Target, a PD(D/E)XK endonuclease domain-containing protein from Bdellovibrionota (possibly just one domain of it): MKIESELTLTKVPYKKLSGKAKETYNFQKVSAMLVDYGFATNWLNVDFESADFIAAHFNGVDIIKVQLKSRITISKKYMGKGKDIYICFPLGDSFCLVSHNKLVQYIGKATDWLKSYSWRKNNGYSAAQPSKKLKELLAKHLL

Starting binder, an 85-residue helical miniprotein: GEEERRELERRFRESRAWLRPRIRSLAERILSGDDDGDEVAEEYDQFHRILIQLIIAKLAFEDLGDAEELRRVLREARRLQRRHQ

Predicted structure:
Amino acid sequence: MKIESELTLTKVPYKKLSGKAKETYNFQKVSAMLVDYGFATNWLNVDFESADFIAAHFNGVDIIKVQLKSRITISKKYMGKGKDIYICFPLGDSFCLVSHNKLVQYIGKATDWLKSYSWRKNNGYSAAQPSKKLKELLAKHLL
Amino acid sequence: GEEERRELERRFRESRAWLRPRIRSLAERILSGDDDGDEVAEEYDQFHRILIQLIIAKLAFEDLGDAEELRRVLREARRLQRRHQ
Repeated sequence: MKIESELTLTKVPYKKLSGKAKETYNFQKVSAMLVDYGFATNWLNVDFESADFIAAHFNGVDIIKVQLKSRITISKKYMGKGKDIYICFPLGDSFCLVSHNKLVQYIGKATDWLKSYSWRKNNGYSAAQPSKKLKELLAKHLL
Repeated sequence: GEEERRELERRFRESRAWLRPRIRSLAERILSGDDDGDEVAEEYDQFHRILIQLIIAKLAFEDLGDAEELRRVLREARRLQRRHQ
């Protein structure tokens, strides 16, 4: 009897993943972490502007709409009456999960990003890394 | 139209208001360990799933203007409510 070879498992660095694979990887990690906080997650298969997934707590009360970003991001489209959008992005060895309203407040305190041309004219701002001061403000929002 | 939009939003709020306290109560019973796990767990799963579907359907209505899924889930939530009253 001829036995086929066992699958060889070789790790691939995150940075070599496609953009879609990175998004899927980040969602899978965040989703697993959120279970520890009592949240079930549902990725939204339709391209909604307001959220990539929802997280619903097992208690039936805490339900949030989440935008998953590859880096710290704010946008005016997430602002407004009745919008409770959370932003989730990699930070350090974990992920930051924070409401967009709170994130804008921290950014105003710690940086001049809200005075930038990008924020004022293009309605958004994104950066590869938050500053040390901004990271300190965000520390309590790490998963 | 405008009248249908207001009616759908009203029904959404009513269904959510009915579901959330019942889900909370069931979750508390499961966590405490005071109740039959299988029957309570099945009821919890059913209610929680419908609430999640309702939230997603409302999002499709708000973001895409697509009310079809919202109408469907509201009917399902109504049937669930009637079976429990």

The site on the target combines strand residues A40, N42, I54, A56, H57, I63 and K65 with loop residues L44, D47–S50 and F58–V61. Every structure and binding effect here is a computed estimate, and none has been measured. Each round edits the reference, the best binder so far. Edited residues always belong to the binder, and the residues they touch belong to the target.

Round 1. L59, in helix 2, rests against target F48. What does L59A do?

Prediction: The complex is strongly destabilized, with no reliable pose. Alanine is probably too short to cover the aromatic ring.

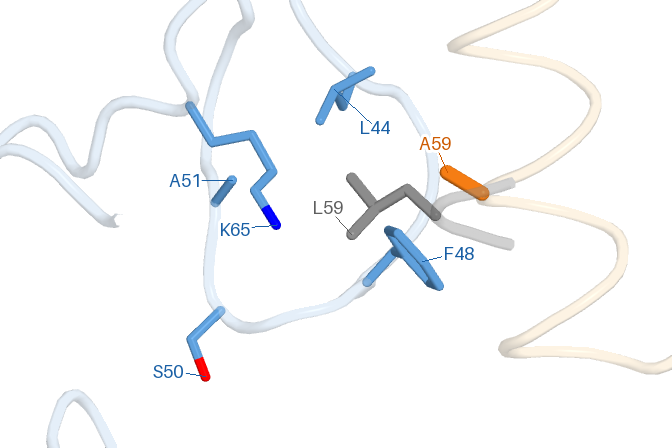
L59A near target L44, F48 and K65, with the old side chain gray, the new one orange and target residues blue. These views use one predicted model apiece and draw its polar contacts as dashes; some don't hold up in repeat predictions, and the text doesn't count them.

Round 2. A17, in helix 1, has no steady contact, while H48, in helix 2, hydrogen-bonds to the backbone of target H57. How do A17G and H48F fare together?

Prediction: They greatly destabilize the complex, leaving its arrangement uncertain. Glycine can loosen a helix and phenylalanine cannot make that hydrogen bond, but the two effects cannot be separated here.

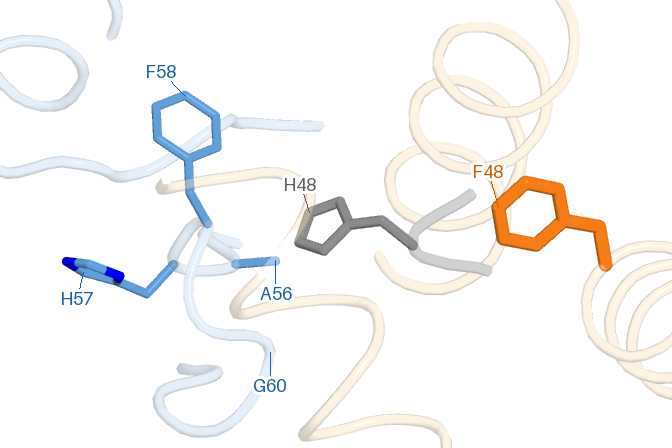
H48F, laid onto the earlier pose, beside target A56, H57 and F58.

Round 3. D63, in helix 2, touches target F48 and hydrogen-bonds to S50. What follows from D63N?

Prediction: The edit destabilizes the complex, and no dependable pose emerges. Asparagine is similar in size but neutral, so the target loop may prefer a charged hydrogen-bond acceptor.

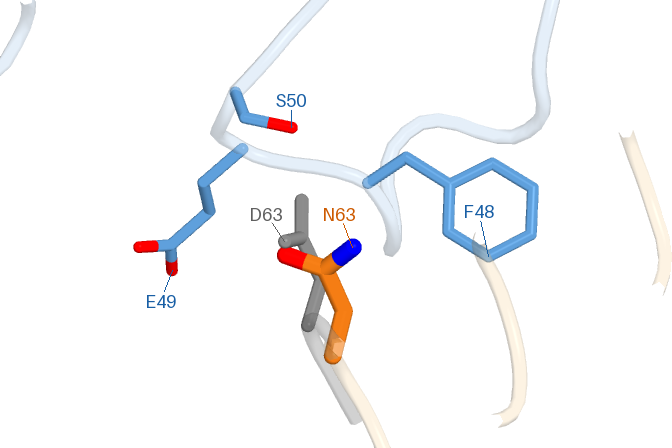
D63N beside target F48, E49 and S50.

Round 4. A27, in helix 1, only grazes target F58 and N59. What is the effect of A27E?

Prediction: Stability falls sharply and the binder's placement is unclear. A carboxylate may be costly to shield from water beside the target's phenyl ring.

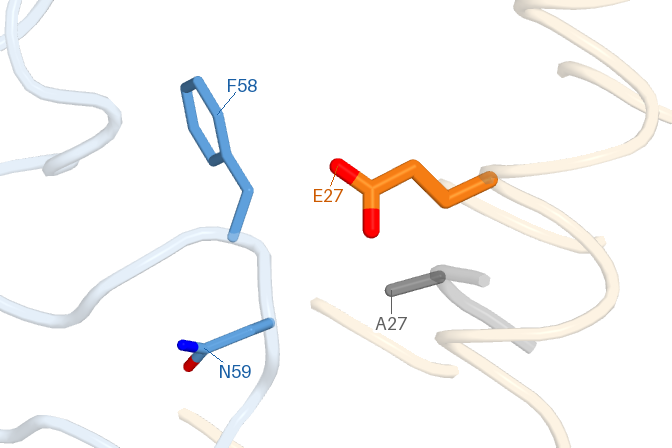
A27E beside target F58 and N59.

Round 5. In helix 2, Y44 lies against target F58 and hydrogen-bonds to its backbone, and A60 touches target F48. What happens with Y44H and A60G?

Prediction: The pair strongly destabilizes the complex, which has no trustworthy pose. Glycine removes a contacting methyl group and may weaken the helix, though neither edit is tested alone here.

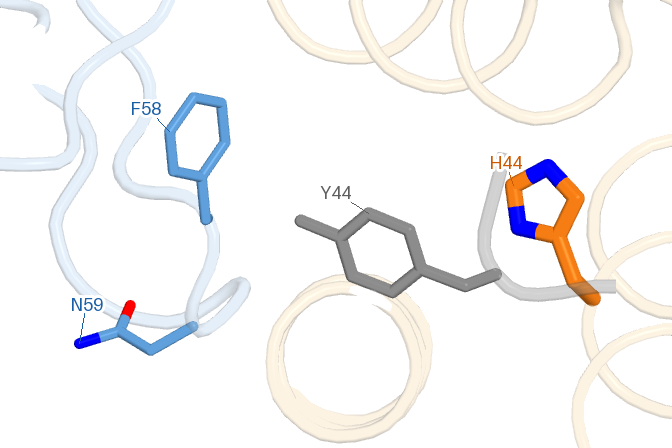
Y44H, laid onto the earlier pose, beside target F58 and N59.

Round 6. H48 bonds to the backbone of target H57, and L59 leans on target F48. What about H48F with L59I?

Prediction: The complex is greatly stabilized, and both edits enter the reference. Binder F48 lies across target A40, A56, H57 and F58, while I59 keeps target F48 and reaches K65. Binder I56 gains target N42, D63 gains a backbone bond to E49, I52 shifts from A56 to I54, and Y44 loses its packing on F58.

Broader nonpolar burial plausibly outweighs the lost histidine bond, although the credit belongs to the pair. Since H48F is shared with round 2, A17G becomes the likelier culprit there.

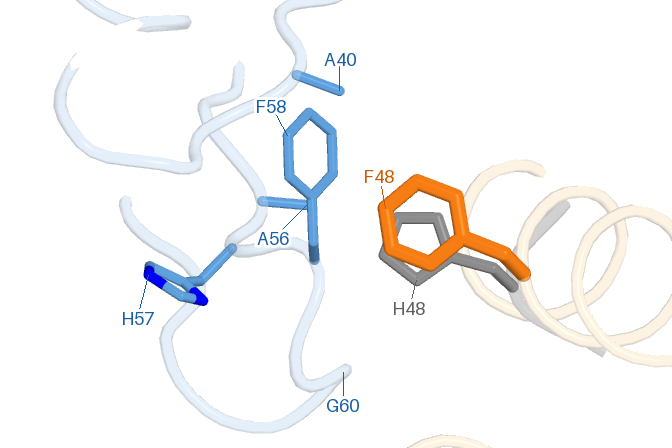
H48F among target A40, A56, H57 and F58.

Round 7. R20, in helix 1, hydrogen-bonds to the backbone of target V61. D63 now bonds to the backbones of target E49 and S50 and to the S50 side chain. What do R20K and D63P do?

Prediction: They destabilize the complex severely. K20 merely brushes target N59–V61, and P63 touches target F48 without hydrogen bonding. Both polar anchors are gone, and proline may also distort helix 2.

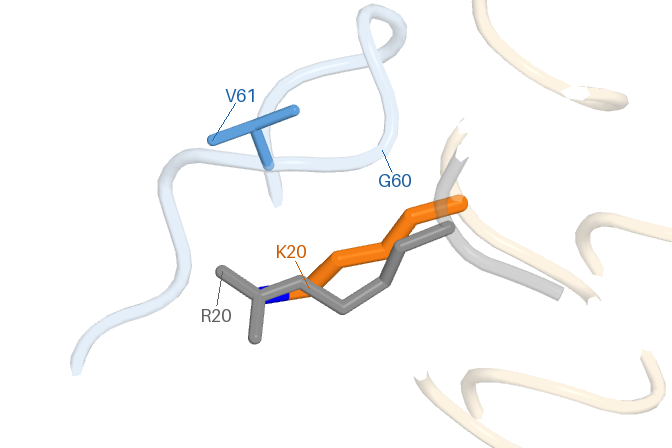
R20K beside target G60 and V61.

Round 8. I59 contacts target F48 and K65, and D63 holds the E49–S50 loop. How does the complex respond to I59A with D63I?

Prediction: It is heavily destabilized and lacks a convincing pose. The loss could come from the shorter side chain at 59, the missing carboxylate at 63, or both, in keeping with rounds 1 and 3.

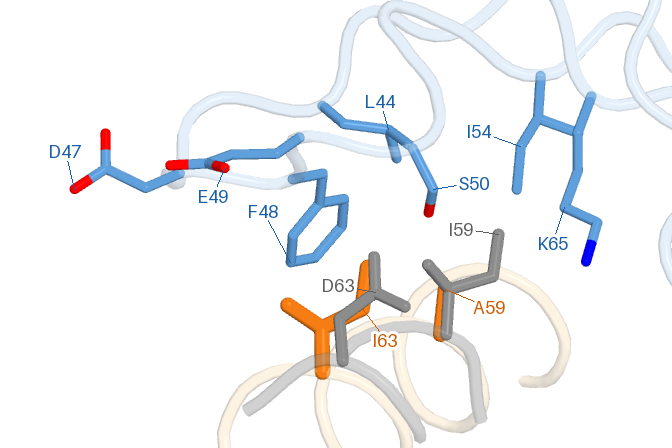
I59A and D63I near target F48, E49, S50 and K65.

Round 9. I23, in helix 1, sits against target G60. What does I23V change?

Prediction: Stability is essentially unchanged, and the reference keeps isoleucine. Valine still meets G60, so a smaller branched nonpolar group seems sufficient.

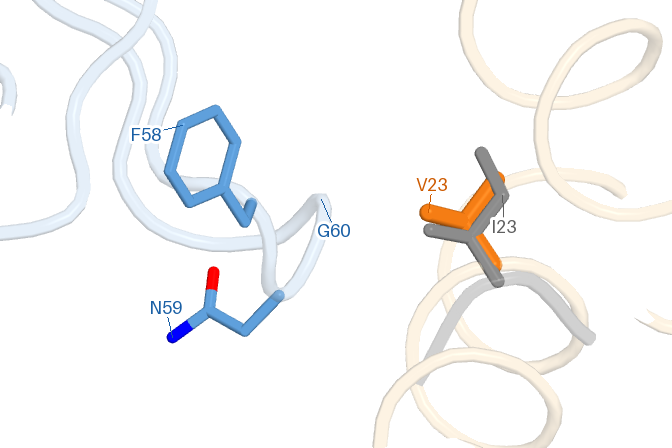
I23V beside target F58, N59 and G60.

Round 10. R24, in helix 1, skims target N59 and V61, and L64, in helix 2, contacts target D47 and F48. What comes of R24V with L64F?

Prediction: A large destabilization follows. Both new residues keep the same partners, so the contacts do not explain it. Valine's weaker helix preference or an awkward fit of the ring might contribute.

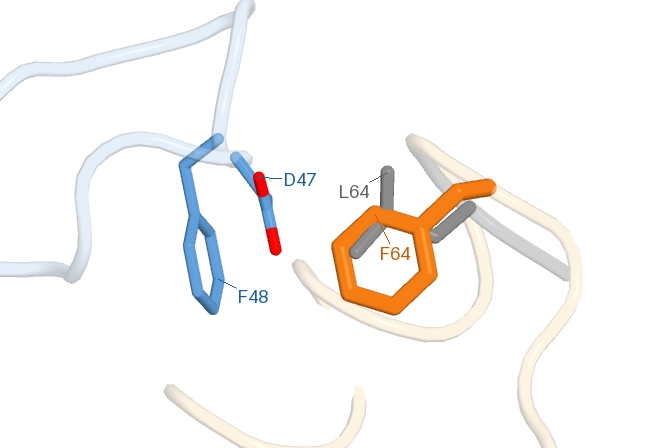
L64F beside target D47 and F48.

Round 11. R24 is only lightly engaged with target N59 and V61, while I55, in helix 2, lies on target I54 and I63. How do R24A and I55V fare?

Prediction: The complex is about as stable as before, and neither edit is kept. V55 retains both partners, A24 just grazes N59, and binder I56 loses target N42. The arginine side chain and the extra carbon at 55 both appear dispensable.

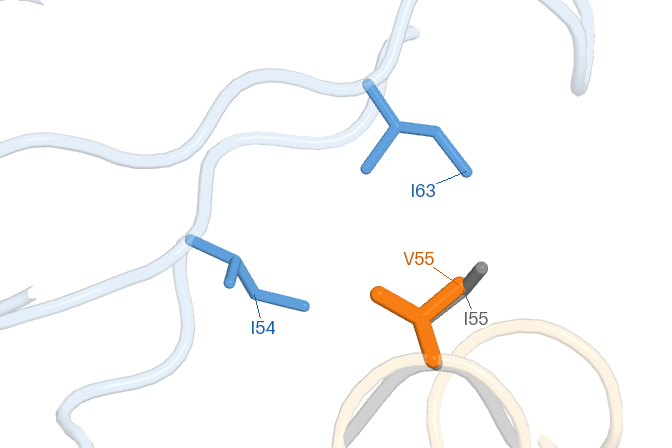
I55V beside target I54 and I63.

Round 12. Binder F48 covers target A40 and A56–F58, and L51, in helix 2, touches target G60 and I63. What is the result of F48V with L51F?

Prediction: The pair markedly destabilizes the complex. V48 has no steady contact, F51 keeps only I63, and binder I56 loses target N42. Valine is probably too short to span the patch, and a ring one turn along does not appear to compensate.

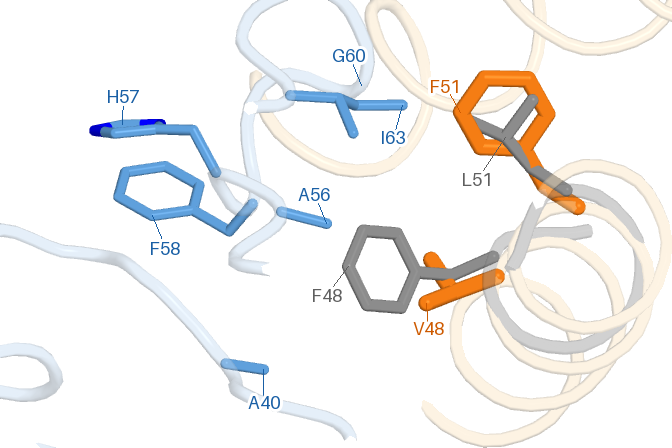
F48V and L51F near target A40, A56, H57, F58, G60 and I63.

Round 13. I59 and A60 both touch target F48, and I59 also meets K65. What happens when I59A and A60I exchange their side chains?

Prediction: The exchange strongly destabilizes the complex, and no pose is credible. Composition is unchanged, so placement evidently matters: bulk at 60 may crowd the target while leaving a gap at 59.

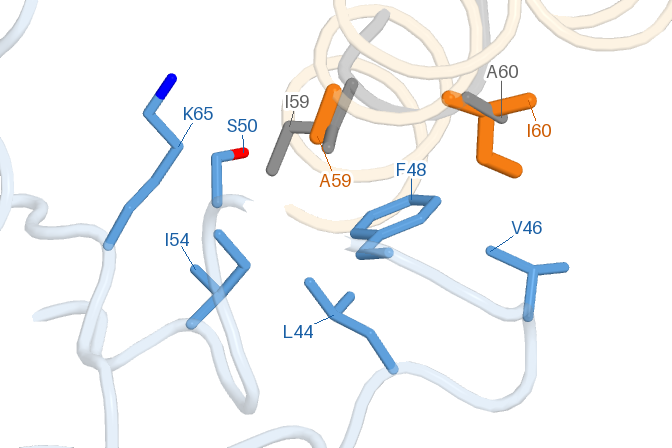
I59A and A60I near target L44, F48, I54 and K65.

Round 14. I23 lies against target G60. What does I23T do?

Prediction: It destabilizes the complex, even though T23 still touches G60, binder R24 gains target V61 and binder I52 gains target A56. Threonine is shaped much like the tolerated valine, which points to its hydroxyl as the likely cost.

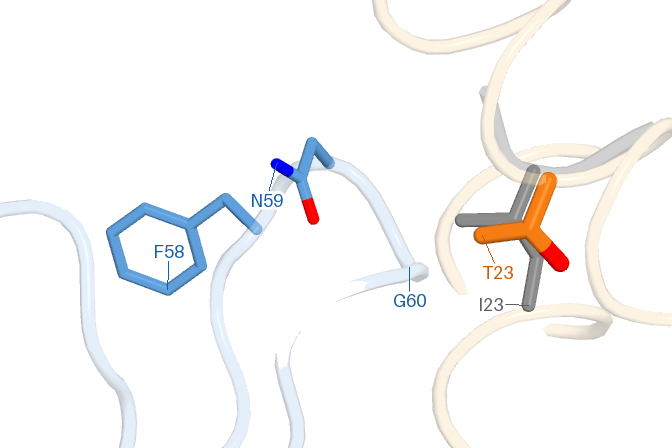
I23T beside target F58, N59 and G60.

Round 15. R20 bonds to the backbone of target V61, and binder F48 spans target A40 and A56–F58. How do R20A and F48D fare?

Prediction: The complex is destabilized. A20 only skims target N59–V61, and D48 makes no steady contact. Binder A27 gains target F58 while I56 loses N42. Aspartate seems ill suited to this largely nonpolar patch, but the lost arginine bond may count too.

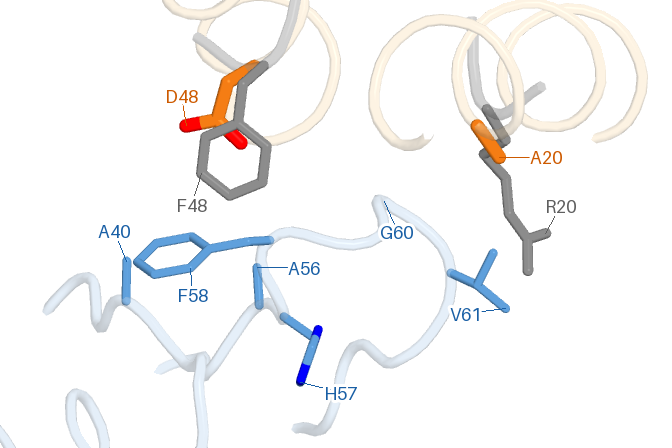
F48D and R20A near target A40, A56, H57, F58 and V61.

Round 16. I52, in helix 2, rests on target I54. What is the effect of I52A?

Prediction: This one edit greatly destabilizes the complex and leaves the pose unresolved. Alanine probably opens a cavity in the middle of the interface.

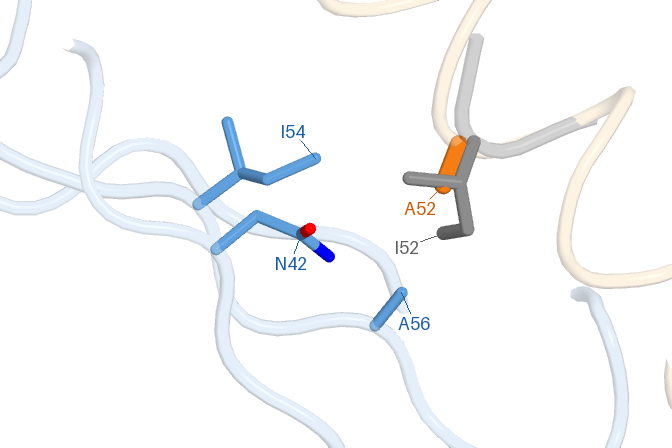
I52A beside target N42, I54 and A56.

Round 17. I52 contacts target I54, whereas L70, in helix 3, has no steady partner. What about I52V with L70M?

Prediction: They destabilize the complex, though less than I52A does. V52 only just reaches target N42, I54 and A56, and M70 remains unengaged. Position 52 seems to need isoleucine's length, although M70 could affect the binder's fold.

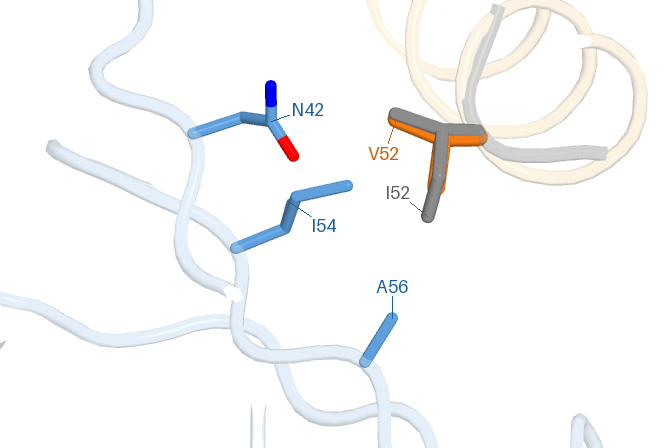
I52V beside target N42, I54 and A56.

Round 18. Y44 hydrogen-bonds to the backbone of target F58. What does Y44H do alone?

Prediction: It stabilizes the complex and joins the reference. H44 keeps the hydrogen bond and also packs against F58. Binder A27 gains the same partner, while I52 loses target I54. The smaller ring may let the binder settle closer to this loop. This casts suspicion on A60G in round 5, though that round uses an earlier reference.

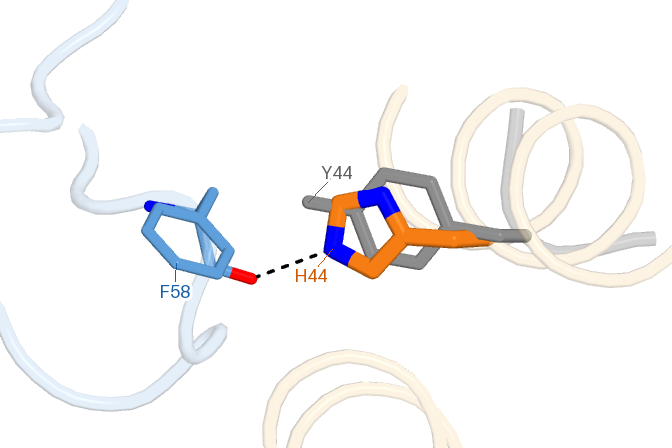
Y44H beside target F58.

Round 19. A27 now touches target F58, and R72, in helix 3, has no steady contact. What follows from A27W with R72A?

Prediction: The pair stabilizes the complex and is kept. W27 lies against target F58 and N59, binder I52 regains target I54, and A72 stays out of contact. The indole plausibly covers a surface that glutamate suits poorly, but a contribution from R72A cannot be excluded.

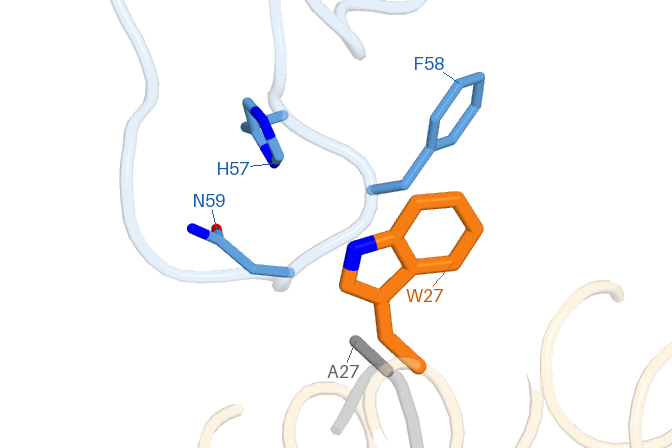
A27W beside target H57, F58 and N59.

This last reference is the best design overall. It carries A27W, Y44H, H48F, L59I and R72A, and is predicted to form a far more stable complex than the starting binder, with a confidently modelled interface.

Final binder: GEEERRELERRFRESRAWLRPRIRSLWERILSGDDDGDEVAEEHDQFFRILIQLIIAKIAFEDLGDAEELRAVLREARRLQRRHQ

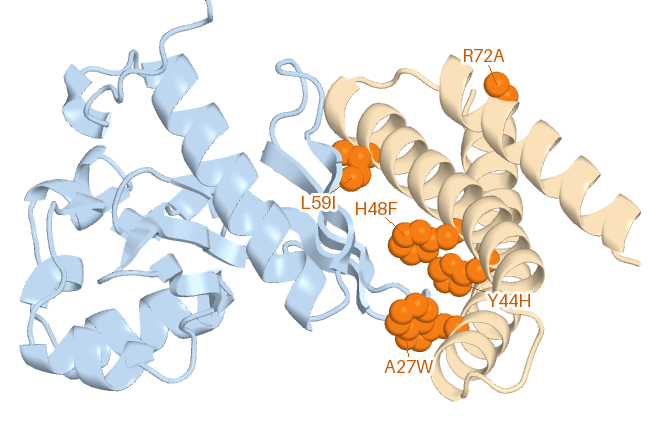
The final complex, with the target pale blue, the binder pale orange and the side chains that differ from the start as orange spheres.

For this target, the predictions favor a mostly nonpolar helix 2 with a hydrogen-bonding residue toward each end. Binder F48 covers target A40 and A56–F58, while L51, I52 and I55 cover target G60, I54 and I63. Binder I56, I59, the small A60 and L64 surround target F48. At one end, binder H44 bonds to the backbone of target F58, and at the other, D63 holds target E49 and S50. From helix 1, the predictions favor isoleucine or valine at 23 over target G60, and probably tryptophan at 27 against target F58 and N59.

Single edits argue against alanine at binder positions 52 and 59, threonine at 23, glutamate at 27 and asparagine at 63. Paired edits suggest, less firmly, avoiding glycine or proline within the helices, small or charged residues at 48, added bulk at 51, 60 or 64, and valine at 52, though valine appears tolerated at 55.